# Reshaping a nanobody against a bacterial helicase

Our starting design was a 117-residue nanobody, modelled with all three binding loops against a largely hydrophobic surface of a DEAD/DEAH box helicase from Klebsiella pneumoniae. Every structure and outcome here was predicted by computer and judged at the interface, rather than measured.

Target sequence: SQTGSGKTAAFLLPTLNGLATEDTFVPFKERMKAVTQPNILVISPTRELAQQVCQDAIAFVRHMKGVRIAAIMGGMPFGKQIQQLKGAQVVVATPGRLLDLVNRRQIKLDKVDALIVDEADRMLDLGFSEDLEAIS

Starting nanobody, numbered sequentially along its chain: QVQLQESGGGLVQPGGSLRLSCAASGSINVLMPMGWYRQAPGKQREPVAISPLARVEKYAEPVKGRFTISRDNAQNKVYLQMNSLKPEDTAVYYCWLFDLVTGEESWGQGTQVTVSS

Folding the sequences together gives this model.
């Protein structure tokens, strides 16, 4: 089957569990005071896929204190997205809107230490795809 | 279209070091992973080291601990520091760039690295 939310969830779940460690945890109140600098970035090619990945991730972390996930995609008002970004440790984004927000200095990517690219087999074929395939 | 130019290849003895450099020109942005691939004679081109973002680095298993990728975003350059070189590292090394927004990739012309006594 195509790369649906099932494959992305399998890649994402171990990474989300890692956020519970004290080494990666910054309190939400502290995160709200600065420009958003997520630790986990998921790149999805479409709005629909980004929404589904975000919904699955939120459902997974619902009972984890202080984990904040934001969805960034085209076709949504900037003001709402900027507000939803505040304090986010995990960002699920389409590439075009993400670049726009980086250029507007509403998000910095310099603290990302986990990058998941949910491409319909293109990026998996070009990089170290065995890492992504091994999780599924 | 992004253009890539490699430099720094050459002939080196086993155990030696080389530093490859790649300059990118054209329209560059933060959502453009860069890295290095290599192709030995008679083999398929394979990834060596990829830097998708400033703090994210991925390495092929045979080069872990010996090679280090680094990126100078201000000058749009990527580097590959190659230490403890072995004869099996002999290959043409290609700079690579992928544009996450457009889905397009770019390749340099390649630079030869030869490890031989």

In CDR1, the binder's Asn29, Val30 and Leu31 covered the target's helical Pro95, Leu98, Leu99 and Val102, plus Leu109. CDR2 lay along target Asp110, Val112, Asp113 and Leu115. CDR3 reached target Pro95, Arg122 and Met123.

## 1. Valine 30 to alanine, lysine 58 to aspartate

For these swaps, the predicted binding verdict was strongly unfavorable. The binder's Val30 had rested against target Val102 and Leu109, while its Lys58 grazed target Phe128. The mutant could not be placed reliably, so we could not separate the loss of hydrophobic bulk from the charge reversal. The starting design remained our reference, the best so far.

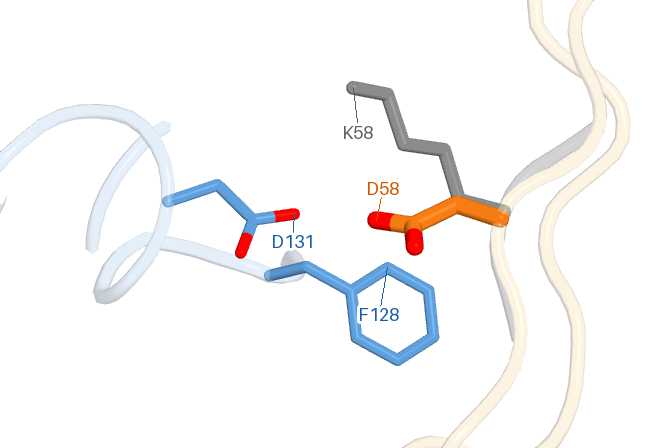
Lysine 58 to aspartate on the earlier pose, with the old side chain gray, the new orange, and target Phe128 and Asp131 blue. The close-ups each come from a single predicted structure, whose polar contacts are dashed; a bond that most other predictions lack is treated as absent in the text.

## 2. Isoleucine 50 to glutamate, phenylalanine 98 to tyrosine

With this pair, predicted affinity fell far below the reference. The binder's Ile50 had brushed target Leu126, and its Phe98 had leaned on target Arg122 and Met123. No dependable pose emerged. A charge beside leucine may have been costly, though neither swap was tested alone.

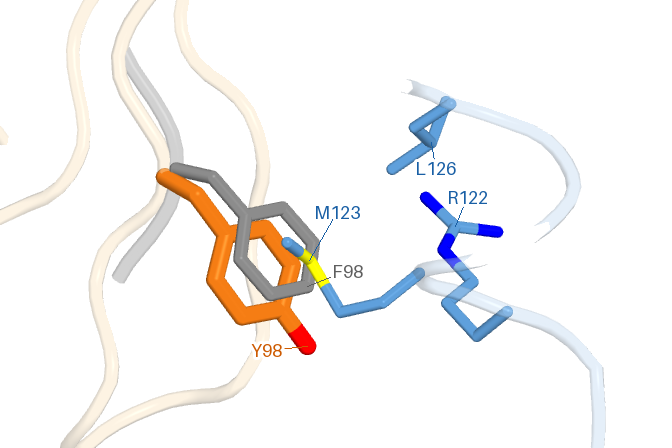
Phenylalanine 98 to tyrosine on the earlier pose, with target Arg122, Met123 and Leu126.

## 3. Phenylalanine 98 to arginine

This mutant was predicted to bind more strongly than the reference, and replaced it. The binder's position 98 traded packing against target Arg122 and Met123 for a salt bridge with target Glu119, a plausible source of the gain. Elsewhere, binder Pro47 met target Gly127, and binder Glu105 lost its salt bridge to target Arg122.

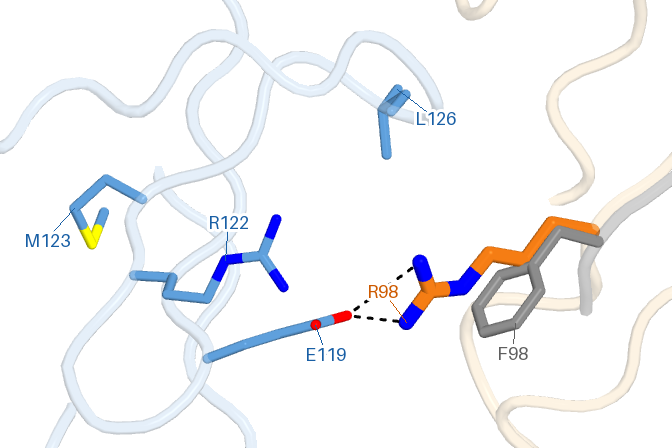
Phenylalanine 98 to arginine, with target Glu119, Arg122, Met123 and Leu126.

## 4. Proline 33 to alanine, lysine 58 to leucine

Here the computed verdict was heavily unfavorable. Binder Pro33 had sat against target Leu126, and binder Lys58 against target Phe128, but the mutant had no trustworthy placement. Losing either proline's rigidity or lysine's charge could have mattered.

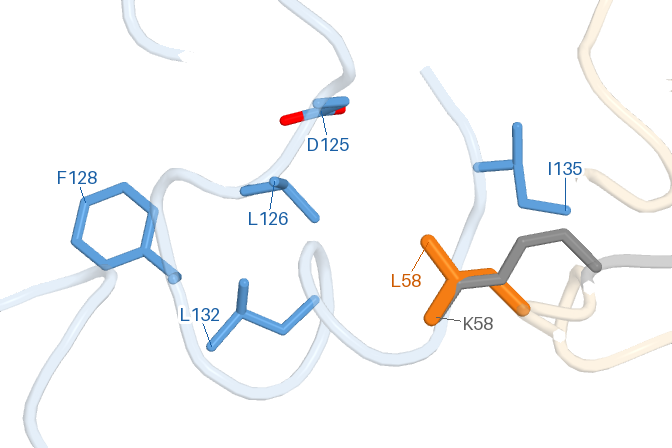
Lysine 58 to leucine, with target Asp125, Leu126 and Phe128.

## 5. Valine 56 to leucine, lysine 58 to arginine

Predicted affinity improved, and both swaps entered the reference. Where the binder's Val56 had touched target Asp113, the longer leucine also reached target Val112. Binder Arg58 kept the contact with target Phe128 and added a salt bridge to target Asp125; arginine's flat, charged tip suits both jobs. Binder Arg55 also gained a hydrogen bond to the backbone of target Asp110. The credit belonged to the pair.

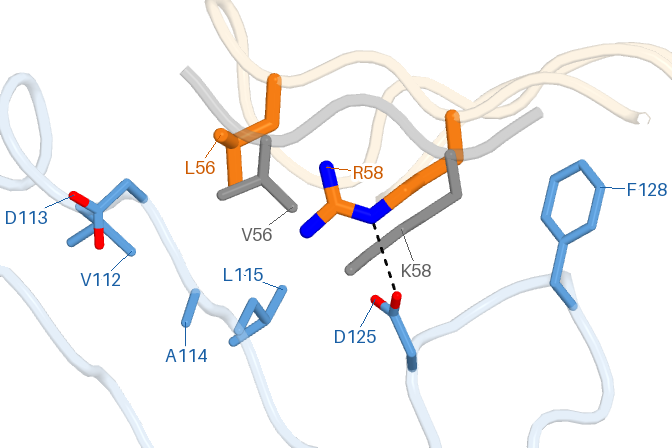
Valine 56 to leucine and lysine 58 to arginine, with target Val112, Asp113, Asp125 and Phe128.

## 6. Tyrosine 59 to glycine, glutamate 105 to glutamine

This mutant was expected to bind far less strongly than the reference. Binder Tyr59 had only skimmed target Phe128, and its Glu105, like both replacements, made no lasting contact. Yet the pose shifted: binder Ala54 gained a backbone hydrogen bond with target Val112, while binder Asn29, Pro33 and Ile50 left target Leu99, Leu126 and Phe128, respectively. Perhaps glycine loosened the support for CDR2.

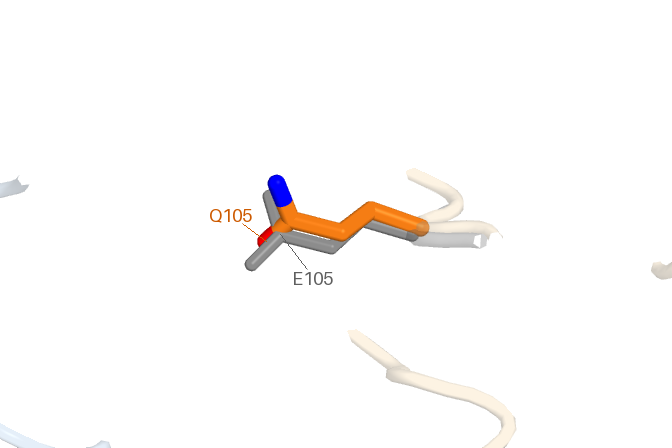
Glutamate 105 to glutamine, with the old binder laid onto the new pose and no target residue near enough to draw.

## 7. Asparagine 29 to valine, leucine 53 to alanine

The modelled verdict on these swaps was sharply unfavorable. Binder Asn29 had lain against target Leu99, and binder Leu53 against target Val112. Alanine may have been too short to preserve that hydrophobic contact, but without a credible pose this remained a guess.

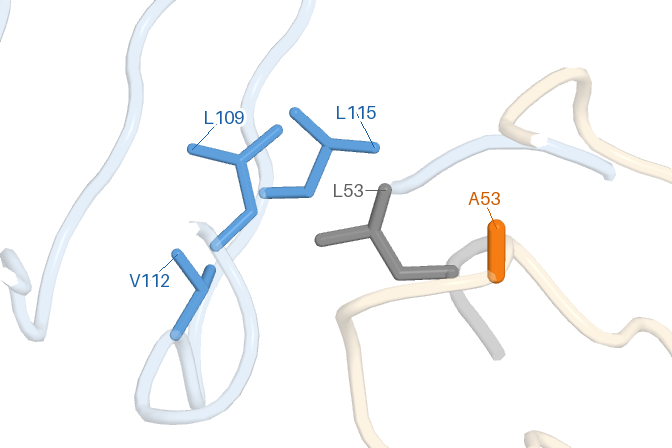
Leucine 53 to alanine on the earlier pose, with target Leu109, Val112 and Leu115.

## 8. Leucine 31 to phenylalanine, leucine 100 to methionine

Computed affinity dropped steeply against the reference, and the mutant's placement was uncertain. Binder Leu31 had nestled among target Pro95, Leu98 and Leu99, while binder Leu100 lightly touched target Ile43, Pro95, Val117 and Leu126. Both replacements were hydrophobic, which suggested that shape mattered too.

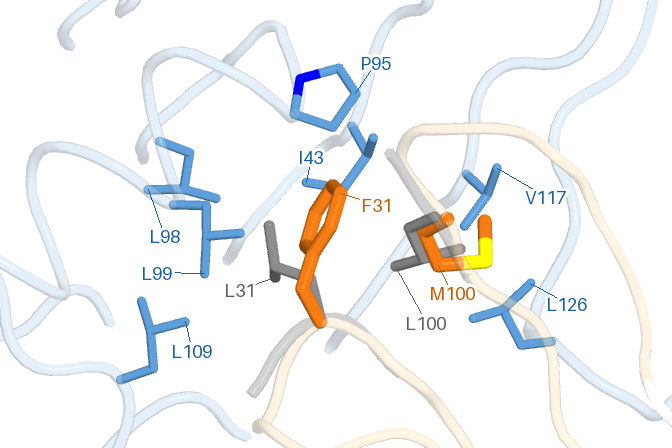
Leucine 31 to phenylalanine and leucine 100 to methionine on the earlier pose, with target Pro95, Leu98, Leu99, Val117 and Leu126.

## 9. Leucine 56 to phenylalanine

This mutant was predicted to bind less strongly than the reference. The ring kept leucine's contact with target Asp113 but exchanged target Val112 for Ala114, and binder Arg55 lost its hydrogen bond to target Asp110. Aromatic bulk apparently fitted this stretch less well.

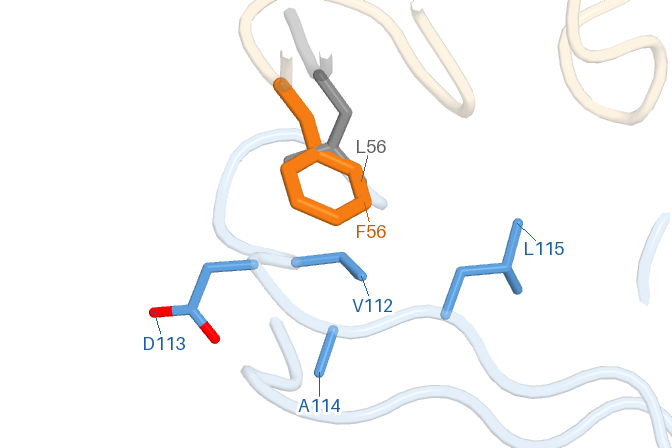
Leucine 56 to phenylalanine, with target Val112, Asp113, Ala114 and Leu115.

## 10. Leucine 31 to isoleucine, leucine 56 to tryptophan

For this pair, the predicted verdict was very unfavorable. Binder Ile31 held target Leu98 and Leu99 but lost Pro95, and binder Val30 left target Leu109. Binder Trp56 spread over target Asp113, Ala114 and Leu115 but, like phenylalanine, missed Val112. Poorer fit at either site could have contributed.

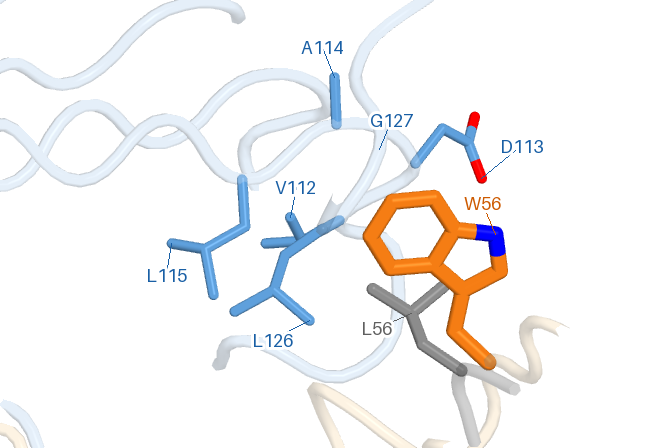
Leucine 56 to tryptophan, with target Val112, Asp113, Ala114 and Leu115.

## 11. Arginine 98 to histidine, valine 101 to asparagine

Expected affinity was greatly diminished. Histidine, shorter and mostly uncharged, gave up the salt bridge to target Glu119, merely grazing it and target Leu124. Binder Asn101 still met target Pro95, now with a polar side chain. Binder Arg58 also lost its bridge to target Asp125, so weaker charge pairing was one likely contributor.

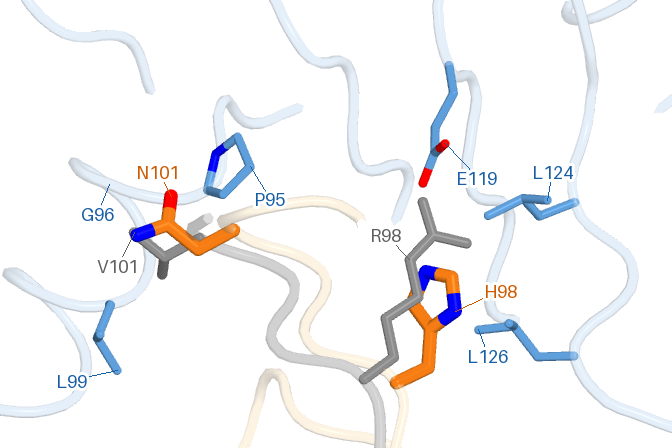
Arginine 98 to histidine and valine 101 to asparagine, with target Pro95, Glu119 and Leu124.

## 12. Proline 52 to leucine, alanine 54 to proline

This mutant was modelled as binding more strongly, and became the reference. Binder Leu52 kept proline's contact with target Leu115 and extended to target Leu126. The binder's position 54 had no persistent contact before or after. Wider hydrophobic coverage may have helped, as may a loop stiffened at a new point.

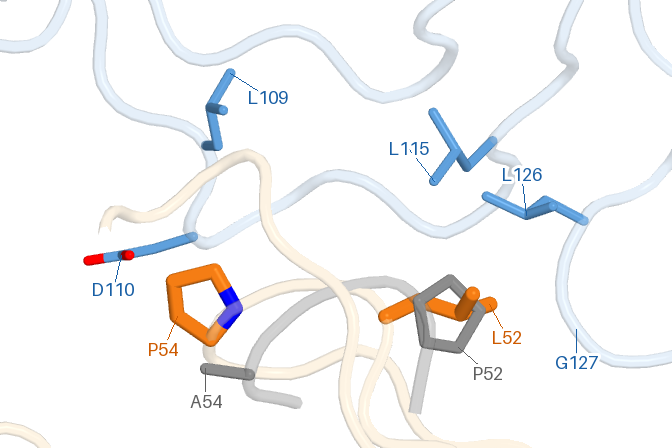
Proline 52 to leucine and alanine 54 to proline, with target Asp110, Leu115 and Leu126.

## 13. Glycine 103 to serine

The computed verdict on this swap was neutral, and the reference stayed. Neither glycine nor serine engaged the target consistently. Binder Leu53 picked up target Leu115 without evident benefit.

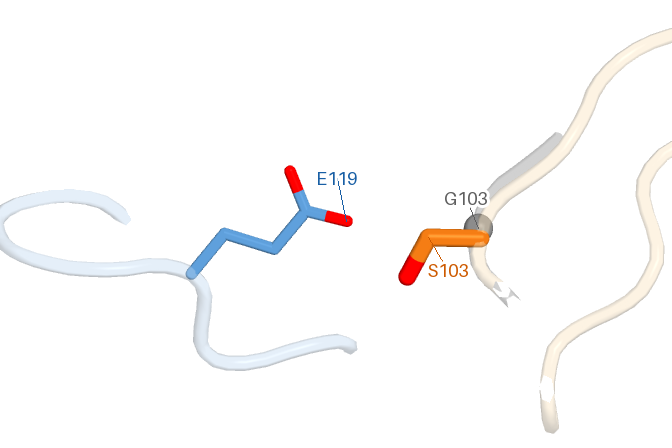
Glycine 103 to serine, with target Glu119.

## 14. Leucine 56 to isoleucine, arginine 98 to phenylalanine

Predicted affinity was roughly retained, and the swaps were not adopted. Binder Leu56 had by now touched only target Asp113, whereas isoleucine ran along target Val112 through Leu115, and neighboring CDR2 residues gained contacts. Binder Phe98 found no stable partner, and the salt bridges to target Glu119 and Asp125 disappeared. Added packing may have offset the lost charge pairs.

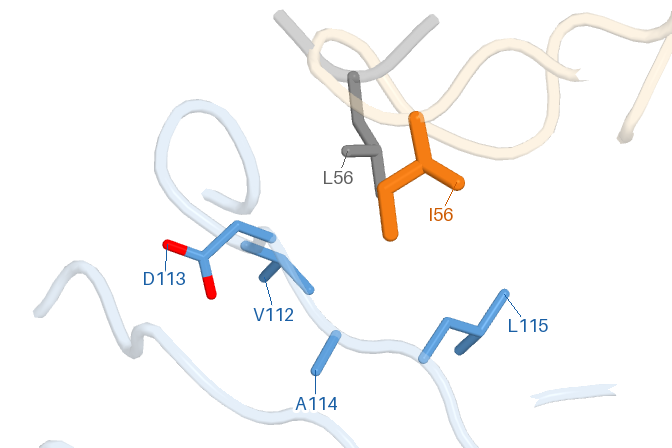
Leucine 56 to isoleucine, with target Val112, Asp113, Ala114 and Leu115.

## 15. Tyrosine 59 to phenylalanine, leucine 100 to glycine

This mutant was predicted to bind much less strongly than the reference. Binder Phe59 brushed target Phe128 as tyrosine had. Binder Leu100 had lightly met target Pro95, Leu115, Val117 and Leu126, and glycine kept only Pro95. Such faint contacts hardly explained the drop; a cavity or a floppier CDR3 was possible.

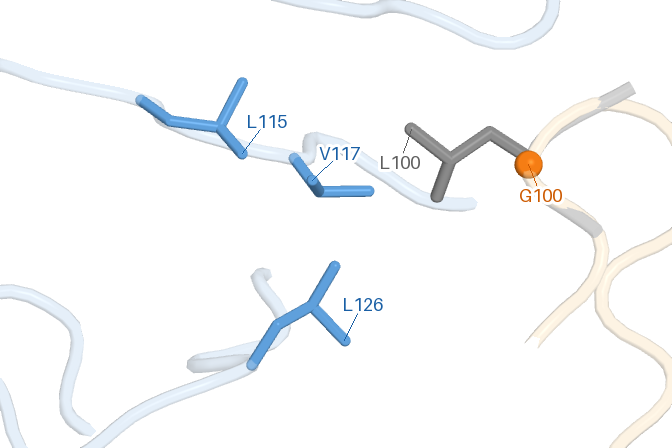
Leucine 100 to glycine, with target Leu115, Val117 and Leu126.

## The resulting design and what the target wanted

The best design was mutant 12, far ahead of the start in predicted binding, with a moderately confident interface. It carried the new binder residues Leu52, Pro54, Leu56, Arg58 and Arg98.

Final sequence: QVQLQESGGGLVQPGGSLRLSCAASGSINVLMPMGWYRQAPGKQREPVAISLLPRLERYAEPVKGRFTISRDNAQNKVYLQMNSLKPEDTAVYYCWLRDLVTGEESWGQGTQVTVSS

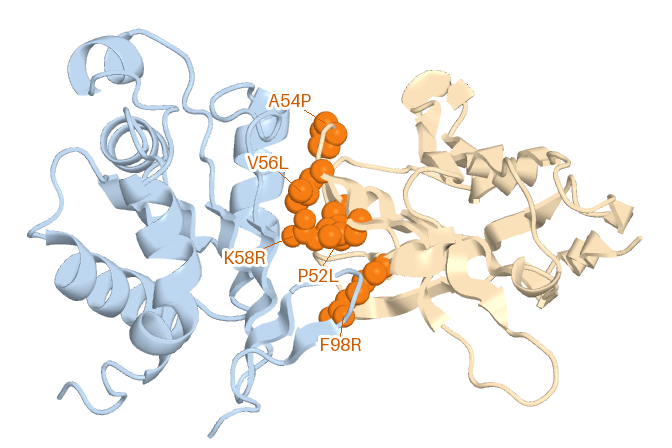
The whole final complex, with the target pale blue, the binder pale orange, and side chains that differ from the start as orange spheres.

So what did this target want? The predictions favored closely fitted aliphatic side chains: binder Val30 and Leu31 against target Leu109 and the Pro95 helix, and binder Leu52 and Leu53 against target Val112, Leu115 and Leu126. At binder position 56, they favored leucine, or possibly isoleucine, over aromatic rings. Binder Pro47, Ile50, Arg58 and Ala60 gathered around target Phe128.

They also favored arginines at binder positions 58 and 98, facing target Asp125 and Glu119, although broader CDR2 packing appeared able to substitute for those salt bridges.

The predictions argued against shrinking binder positions 30, 33 or 53, reshaping its Leu31, putting acids at its positions 50 or 58, or placing glycine at 59 or 100. Those warnings all came from paired swaps, so each remained tentative for any single position.